# Tuning a nanobody against a CHC2-type zinc finger protein

The target is a zinc finger CHC2-type domain-containing protein from [Eubacterium] siraeum, and the sequence used here may be just one domain of it. The binding site consists mostly of strands and loops, with a little helix, and mixes aromatic, polar and charged side chains.

Target sequence: MSFSKSKPSNYVTKEQIERARNVDMVEFLERTEGFSVKKSGNGYRCDVHDSLFITNDRKGWYWNSRDEGGNNAIAFCMKIYGQSFTEAVKSLCGDI

Starting nanobody (VHH): EVQLVESGGGVVQPGGSLRLSCAASGSTFGILLMAWYRQAPGKQRELVALIFSNGFTFSADSVKGRFTISRVNAKDTVYLQMNSLRPEDTALYYCYMLLDLGYRNEKYWGQGTLVTVSS

Predicted structure:
């Protein structure tokens, strides 16, 4: 049995990773999930999912009722949506 | 493997102060956050305060302005400074740590330290 040698690599560039890492979590959640997210203390909370916290720099998150967290939207896509790393980066960067 | 050891609980009068500490031992690479939870008799465990590895913090509304979570520069040790204590703060206080190992998080709980606020 021979391996397909022309199968495309599913890779992302350092620039794409950096763009995805810096996605604004508040804007992302509002746009993608329709969540209403409001300032709460030194961070943000989702109105409907009041156990979902976003850090003040709008990058990190912790979803207490799901016992999941991450430092950026890439982690959210991986842990909440079940995407692979490259799938998450591509979806956040709008790659073609 | 990680173990969390809390200390600092005790009995205090209303209006008093306590400082809880939680020391982590073992492999702590990839810490996402540490937190304090509490559980009063007959109630569900609730988040009290958390601190992300990058230093951002959050406190529950019921303790805002009275409790402060902090981390020592040597890492892997967090404190909960509890001021202006009230009888409703009586609970078993648990340290919590969440590690980000990539495709999954790994969570650790301490055994708890009892805080009793009574006259």
């Amino acid at each position: 049995m021979s391996f397909s040698k022309s199968k495309p690599s599913n890779y992302v560039t350092k620039e794409q990773i950096e763009r995805a890492r810096n996605v604004d979590m508040v804007e992302f959640l509002e746009r993608t999930e329709g969540f209403s997210v409001k300032k709460s203390g030194n961070g943000y909370r989702c109105d409907v999912h009041d156990s979902l916290f976003i850090t003040n720099d709008r990058k990190g998150w912790y979803w207490n009722s799901r016992d999941e967290g991450g430092n950026n939207a890439i982690a959210f896509c991986m842990k909440i949506y079940g995407q692979s790393f490259t799938e998450a980066v591509k979806s956040l960067c709008g790659d073609i | 493997e990680v173990q969390l050891v809390e200390s600092g609980g005790g009995v205090v009068q209303p209006g008093g102060s306590l400082r809880l500490s939680c020391a982590a031992s073992g492999s702590t690479f990839g810490i996402l956050l540490m937190a304090w939870y509490r559980q009063a008799p007959g109630k569900q465990r609730e988040l009290v305060a958390l601190i992300f590895s990058n230093g951002f913090t959050f406190s529950a509304d019921s303790v805002k302005g009275r409790f402060t979570i902090s981390r020592v520069n040597a890492k892997d040790t967090v404190y909960l400074q509890m001021n202006s204590l009230r009888p409703e703060d009586t609970a078993l206080y648990y340290c919590y740590m969440l590690l980000d190992l990539g495709y999954r998080n790994e969570k650790y709980w301490g055994q708890g330290t009892l805080v009793t606020v009574s006259s």

Every structure and outcome described here is computed, with nothing measured in a lab. Each candidate is made from the best design so far and compared with it. Numbering runs sequentially along each chain, without an antibody scheme, and residues belong to the nanobody unless marked as the target's.

## CDR3 and the aromatic patch

The first candidate carries N105Q, and predicted affinity decreases. N105, in CDR3, hydrogen-bonds to the backbone of target G69 and rests against target K79. Glutamine keeps both interactions, but nearby Y103 loses touch with target M78. The longer side chain may fit only by nudging the loop.

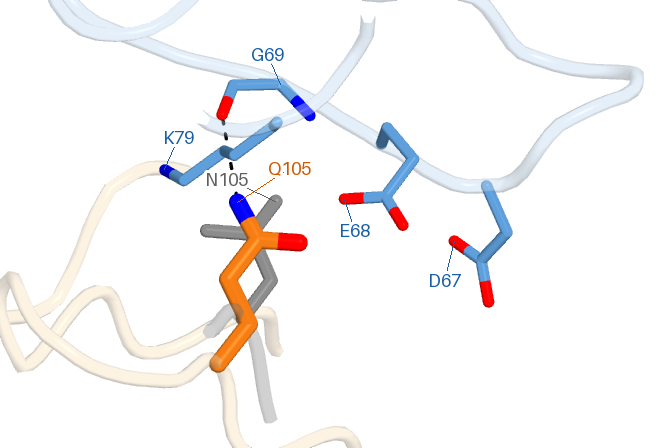
N105Q near target D67, E68, G69 and K79, with the old side chain in gray, the new one in orange and target residues in blue. Only one of the repeated predictions is pictured each time, with dashes for its possible hydrogen bonds; the discussion ignores those that don't recur across predictions.

L33I+L98I+K107H comes out behind in the prediction. Both isoleucines lean on target Y62, as the leucines did, while histidine replaces lysine's salt bridge to target D67 with a hydrogen bond. N105 gains a hydrogen bond to target K79, and L32 leaves target N71. Losing the charge pair is a plausible cost, though the three substitutions cannot be separated.

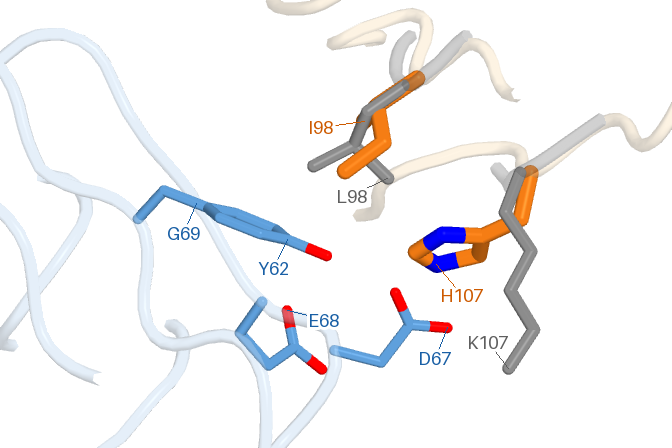
L98I and K107H beside target Y62, D67, E68 and G69.

With F52Y+F58H+R104N, predicted affinity decreases sharply. In the starting CDR2, F52 lies against target T55, W61 and Y62, and F58 against target R45 and F53. R104 in CDR3 only grazes target K79. The candidate makes both rings more polar, but it cannot be placed reliably on the target, so the cause stays open.

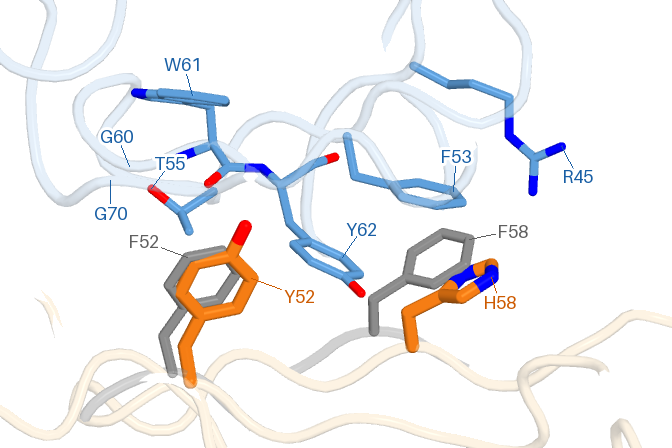
F52Y and F58H among target R45, F53, T55, W61 and Y62.

R104P alone is expected to reduce affinity. Arginine's glancing contact with target K79 gives way to a proline with no stable partner, and over in CDR2, T57 loses its hydrogen bonding to target N42. Proline restricts the backbone, so it may indirectly change how the nanobody sits. The starting design remains the best so far.

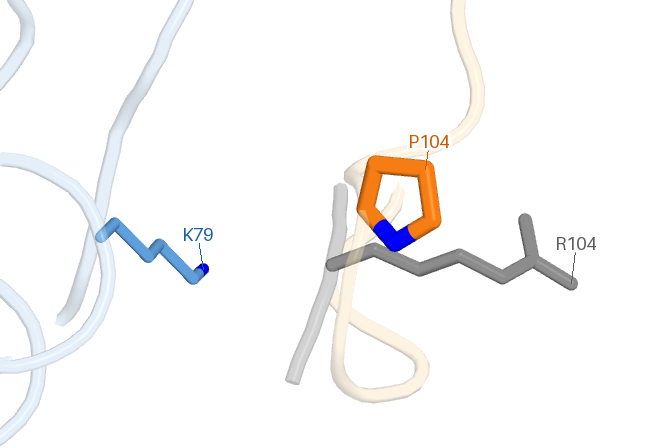
R104P next to target K79.

## CDR2 and CDR1 along the target's loops and strands

F56P strongly outperforms the starting design in silico. The phenylalanine lay across target T55, N56 and D57, and proline still touches target T55 and D57. Its neighbor T57 now hydrogen-bonds with target N56, including backbone to backbone, and F52 reaches target G70. A compact, rigid residue probably helps CDR2 settle against this target loop.

Some contacts are given up: L32 with target N71, the T57 backbone bond to target N42, and the salt bridge from D61 to target R45. F56P is carried forward.

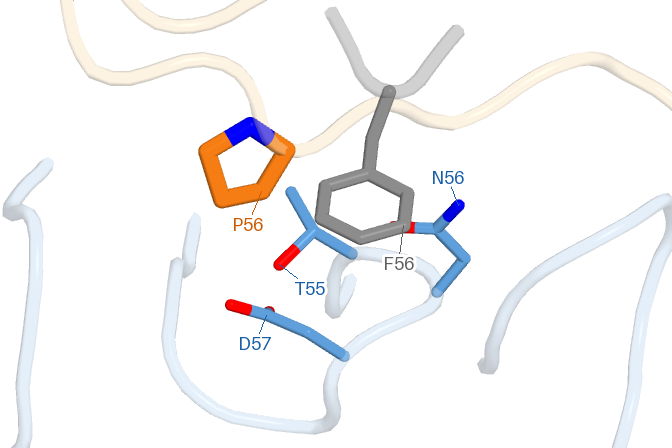
F56P against target T55, N56 and D57.

Next comes L32I in CDR1, which falls far behind in the prediction. Leucine covers target G69 and G70, whereas isoleucine reaches only the first of these, and D61 loses a hydrogen bond to target S40. Glycines leave the backbone exposed, and in this pose leucine's branching may fit that surface better.

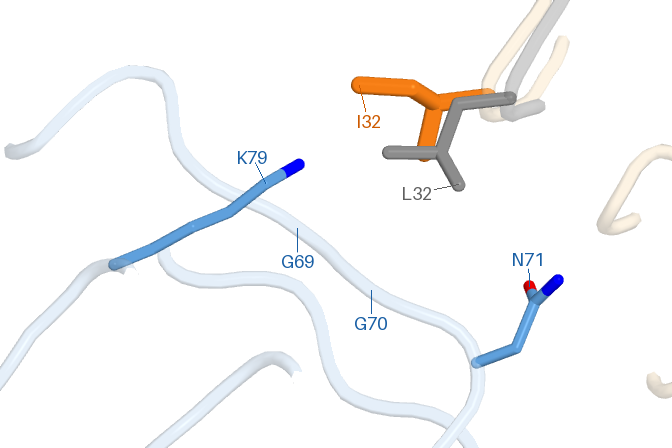
L32I with target G69, G70, N71 and K79.

L32Y+P56Y+D100E is expected to reduce affinity greatly. It puts large rings where L32 met target G69 and G70 and where P56 met target T55 and D57, and it lengthens the acid paired with target K79. Crowding is possible, but no dependable model of the complex emerges to show it.

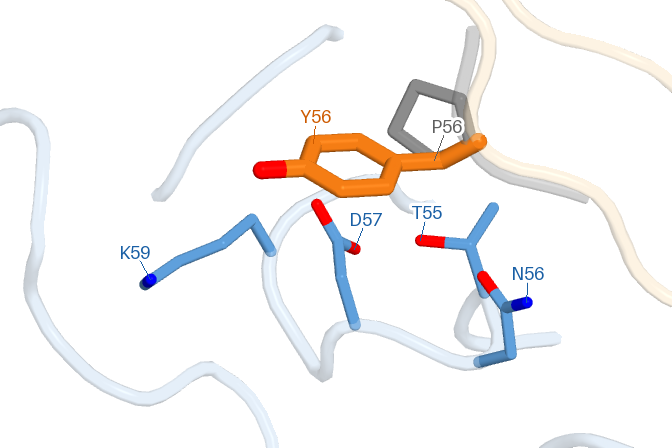
P56Y laid onto the earlier design's pose, near target T55, N56, D57 and K59.

Predicted affinity decreases steeply with F58R. The phenylalanine sits against target S40, G43 and F53. Arginine still touches target F53 and hydrogen-bonds to target S40, but it brings a positive charge close to target R45. CDR2 also loosens: F52 leaves target G70, P56 leaves target D57, and T57 loses its backbone pairing with target N56. Repulsion and this loosening likely outweigh new contacts made by Y96 and N105.

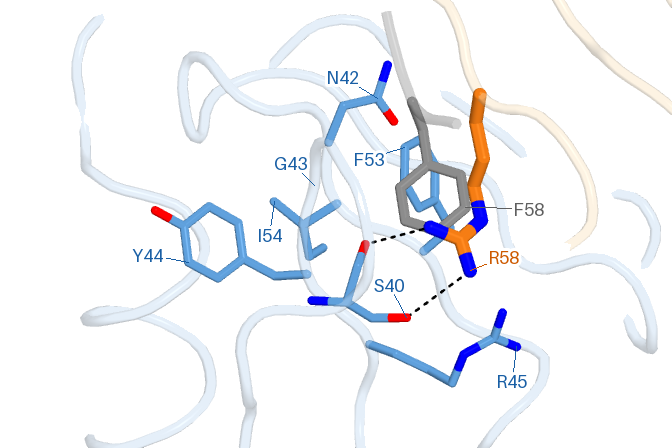
F58R among target S40, G43, R45 and F53.

F58L underperforms in silico by a wide margin. Leucine holds on to target F53 but not target S40 or G43. Again F52 leaves target G70 and T57 loses backbone bonding to target N56, despite gains in CDR3. Since leucine is uncharged, repulsion cannot explain both results, which suggests that position 58 needs a broad aromatic ring.

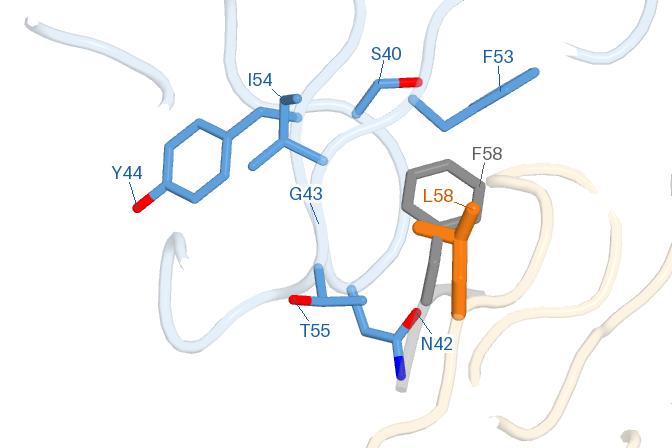
F58L near target S40, G43, F53 and T55.

With F52L+F58Y+R104P, predicted affinity increases greatly. Tyrosine preserves the ring's contacts with target S40, G43 and F53 and adds a hydrogen bond to that serine. L52 keeps target T55 and G60 but gives up phenylalanine's contacts with target W61, G70 and N71. Position 104 has no lasting partner before or after.

Elsewhere, N54 meets target N71 and L98 reaches target D67 and E68, while L32 leaves target G70 and D61 loses its hydrogen bond to target S40. The tyrosine hydroxyl is an appealing explanation, but no substitution can take sole credit, and R104P alone was unfavorable in the starting design. All three are carried forward.

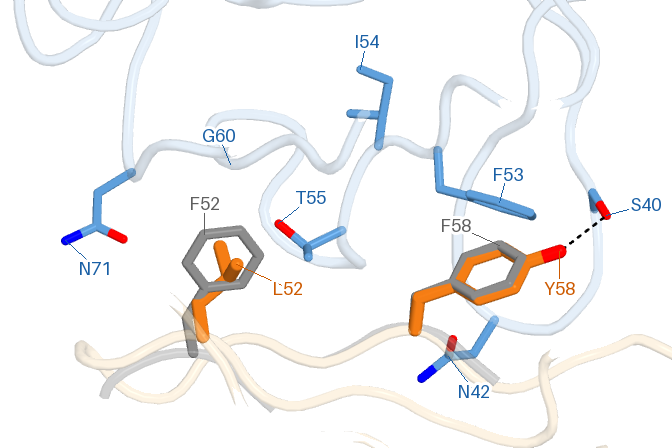
F58Y and F52L with target S40, F53, T55, G60 and N71.

## CDR2 and CDR3 across the site

L52R+L98V+N105D comes out far behind the new best design in the prediction. Beforehand, L52 touches target T55 and G60, L98 spans target Y62, D67 and E68, and N105 hydrogen-bonds to target E68 and the backbone of target D67. The candidate has no trustworthy pose. A charge at 52, a shorter reach at 98 or an acid beside the target's acids could each contribute.

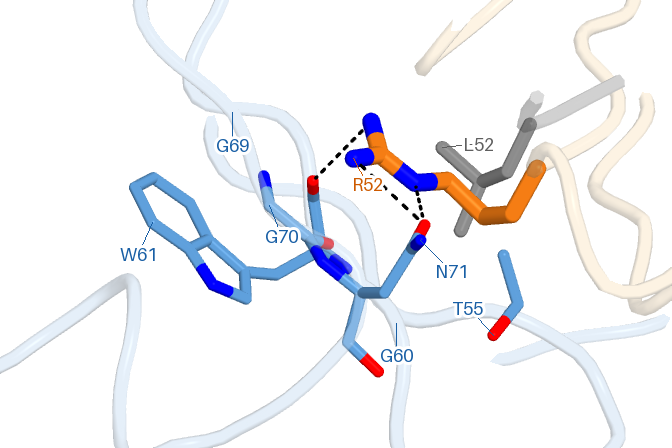
L52R near target T55, G60, W61 and N71.

L32I+N54R+S59Y underperforms in silico. I32 rests on target G69, which leucine now only brushes, and R54 touches target N71 as asparagine did. Y59 retains serine's backbone bonds to target N42 and also presses against that residue, as does K64. However, T57 loses a hydrogen bond to target N56. These contacts do not clearly explain the result.

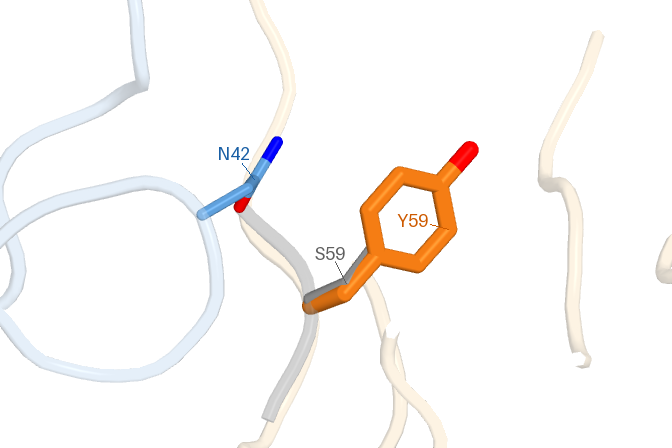
S59Y beside target N42.

For N54G+Y58K+L98D, the decrease in predicted affinity is large. Glycine removes the side chain touching target N71, lysine replaces the ring on target S40, G43 and F53, and aspartate puts a negative charge where leucine met target Y62, D67 and E68. Any of these could hurt, but the modelled complex is too uncertain to say which.

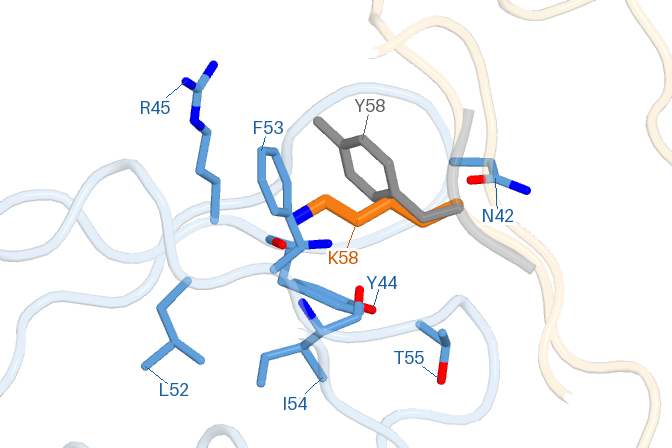
Y58K laid onto the earlier design's pose, near target N42, Y44, R45 and F53.

L52P is expected to reduce affinity substantially. Leucine fits against target T55 and G60, while the proline variant finds no convincing placement. Proline has less reach and lacks a backbone NH, so it may distort the start of CDR2, even though it suits position 56.

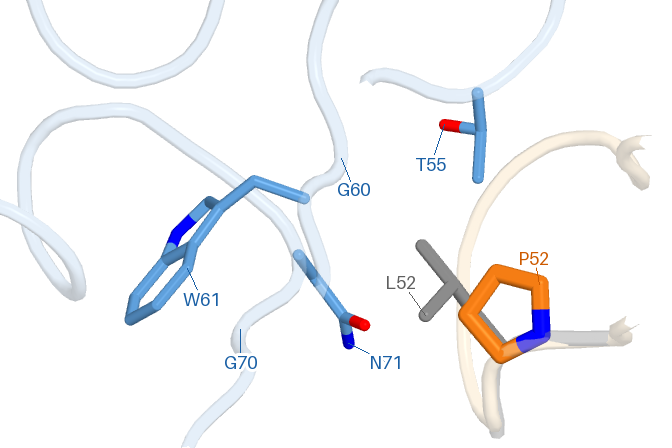
L52P laid onto the earlier design's pose, by target T55, G60, W61, G70 and N71.

N105Y comes out behind in the prediction. Tyrosine lies against target E68 and K79 and hydrogen-bonds to the lysine, but it forfeits asparagine's hydrogen bonds to target D67 and E68. L98 also slips off target D67. Together with N105Q, this suggests that a short amide fits here better than a larger side chain.

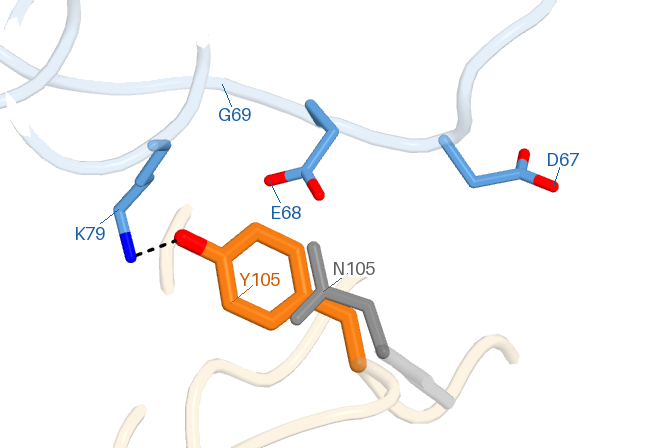
N105Y among target D67, E68, G69 and K79.

Predicted affinity decreases with P56L. Leucine touches target T55 and D57 just as proline does, yet T57 loses hydrogen bonds to target N42 and N56. This supports the idea that proline matters through the backbone shape it gives its neighbor.

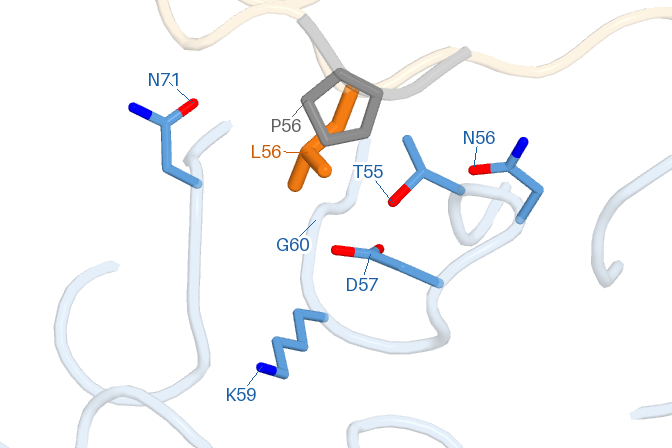
P56L against target T55, N56 and D57.

Y58F+L98F+D100Y underperforms the best design so far in silico. Without the hydroxyl, F58 keeps target G43 and F53 but loses target S40. F98 has the same partners as leucine. Y100 removes a like charge near target E68, but trades the salt bridge with target K79 for simple packing. L32 regains target G70, while Y37 loses its hydrogen bond to target Y62. The lost polar interactions may together account for the decline.

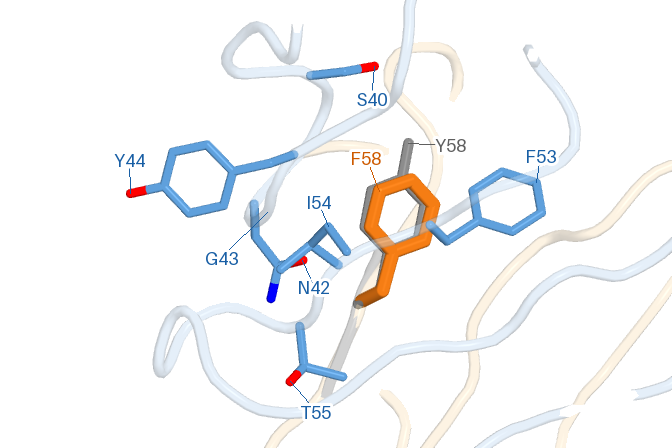
Y58F near target S40, N42, G43 and F53.

## The interface as a whole

The best design overall carries F52L+F56P+F58Y+R104P. It comes out far ahead of the starting nanobody in the prediction, and its interface is modelled with confidence.

Final sequence: EVQLVESGGGVVQPGGSLRLSCAASGSTFGILLMAWYRQAPGKQRELVALILSNGPTYSADSVKGRFTISRVNAKDTVYLQMNSLRPEDTALYYCYMLLDLGYPNEKYWGQGTLVTVSS

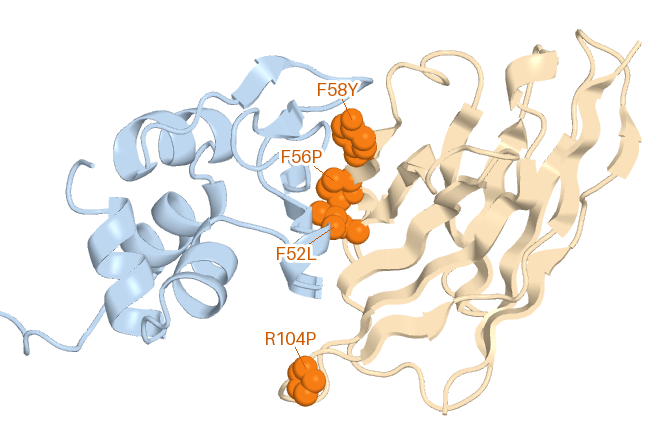
The final complex, with the target in pale blue, the nanobody in pale orange and the side chains that differ from the start as orange spheres.

The predictions favor a CDR2 that lies close along the target's loops. That means proline at 56, with T57 and S59 placed to hydrogen-bond to the target's asparagines, N56 and N42. Position 58 does best with an aromatic ring against target F53, and tyrosine can also bond to target S40. Position 52 is hydrophobic in every leading design, as phenylalanine or leucine.

Around target Y62, the favored design keeps hydrophobic L33, L50 and L98 alongside hydrogen-bonding Y37 and Y96, though none was tested alone. In CDR3, it uses a short amide at 105 and complementary charges, pairing D100 with target K79 and K107 with target D67.

The predictions disfavor arginine or leucine at 58, proline at 52, isoleucine at 32, and larger side chains at 56 or 105. Above all, they favor preserving the hydrogen bonds around T57, since several candidates that gain contacts elsewhere lose these and come out behind.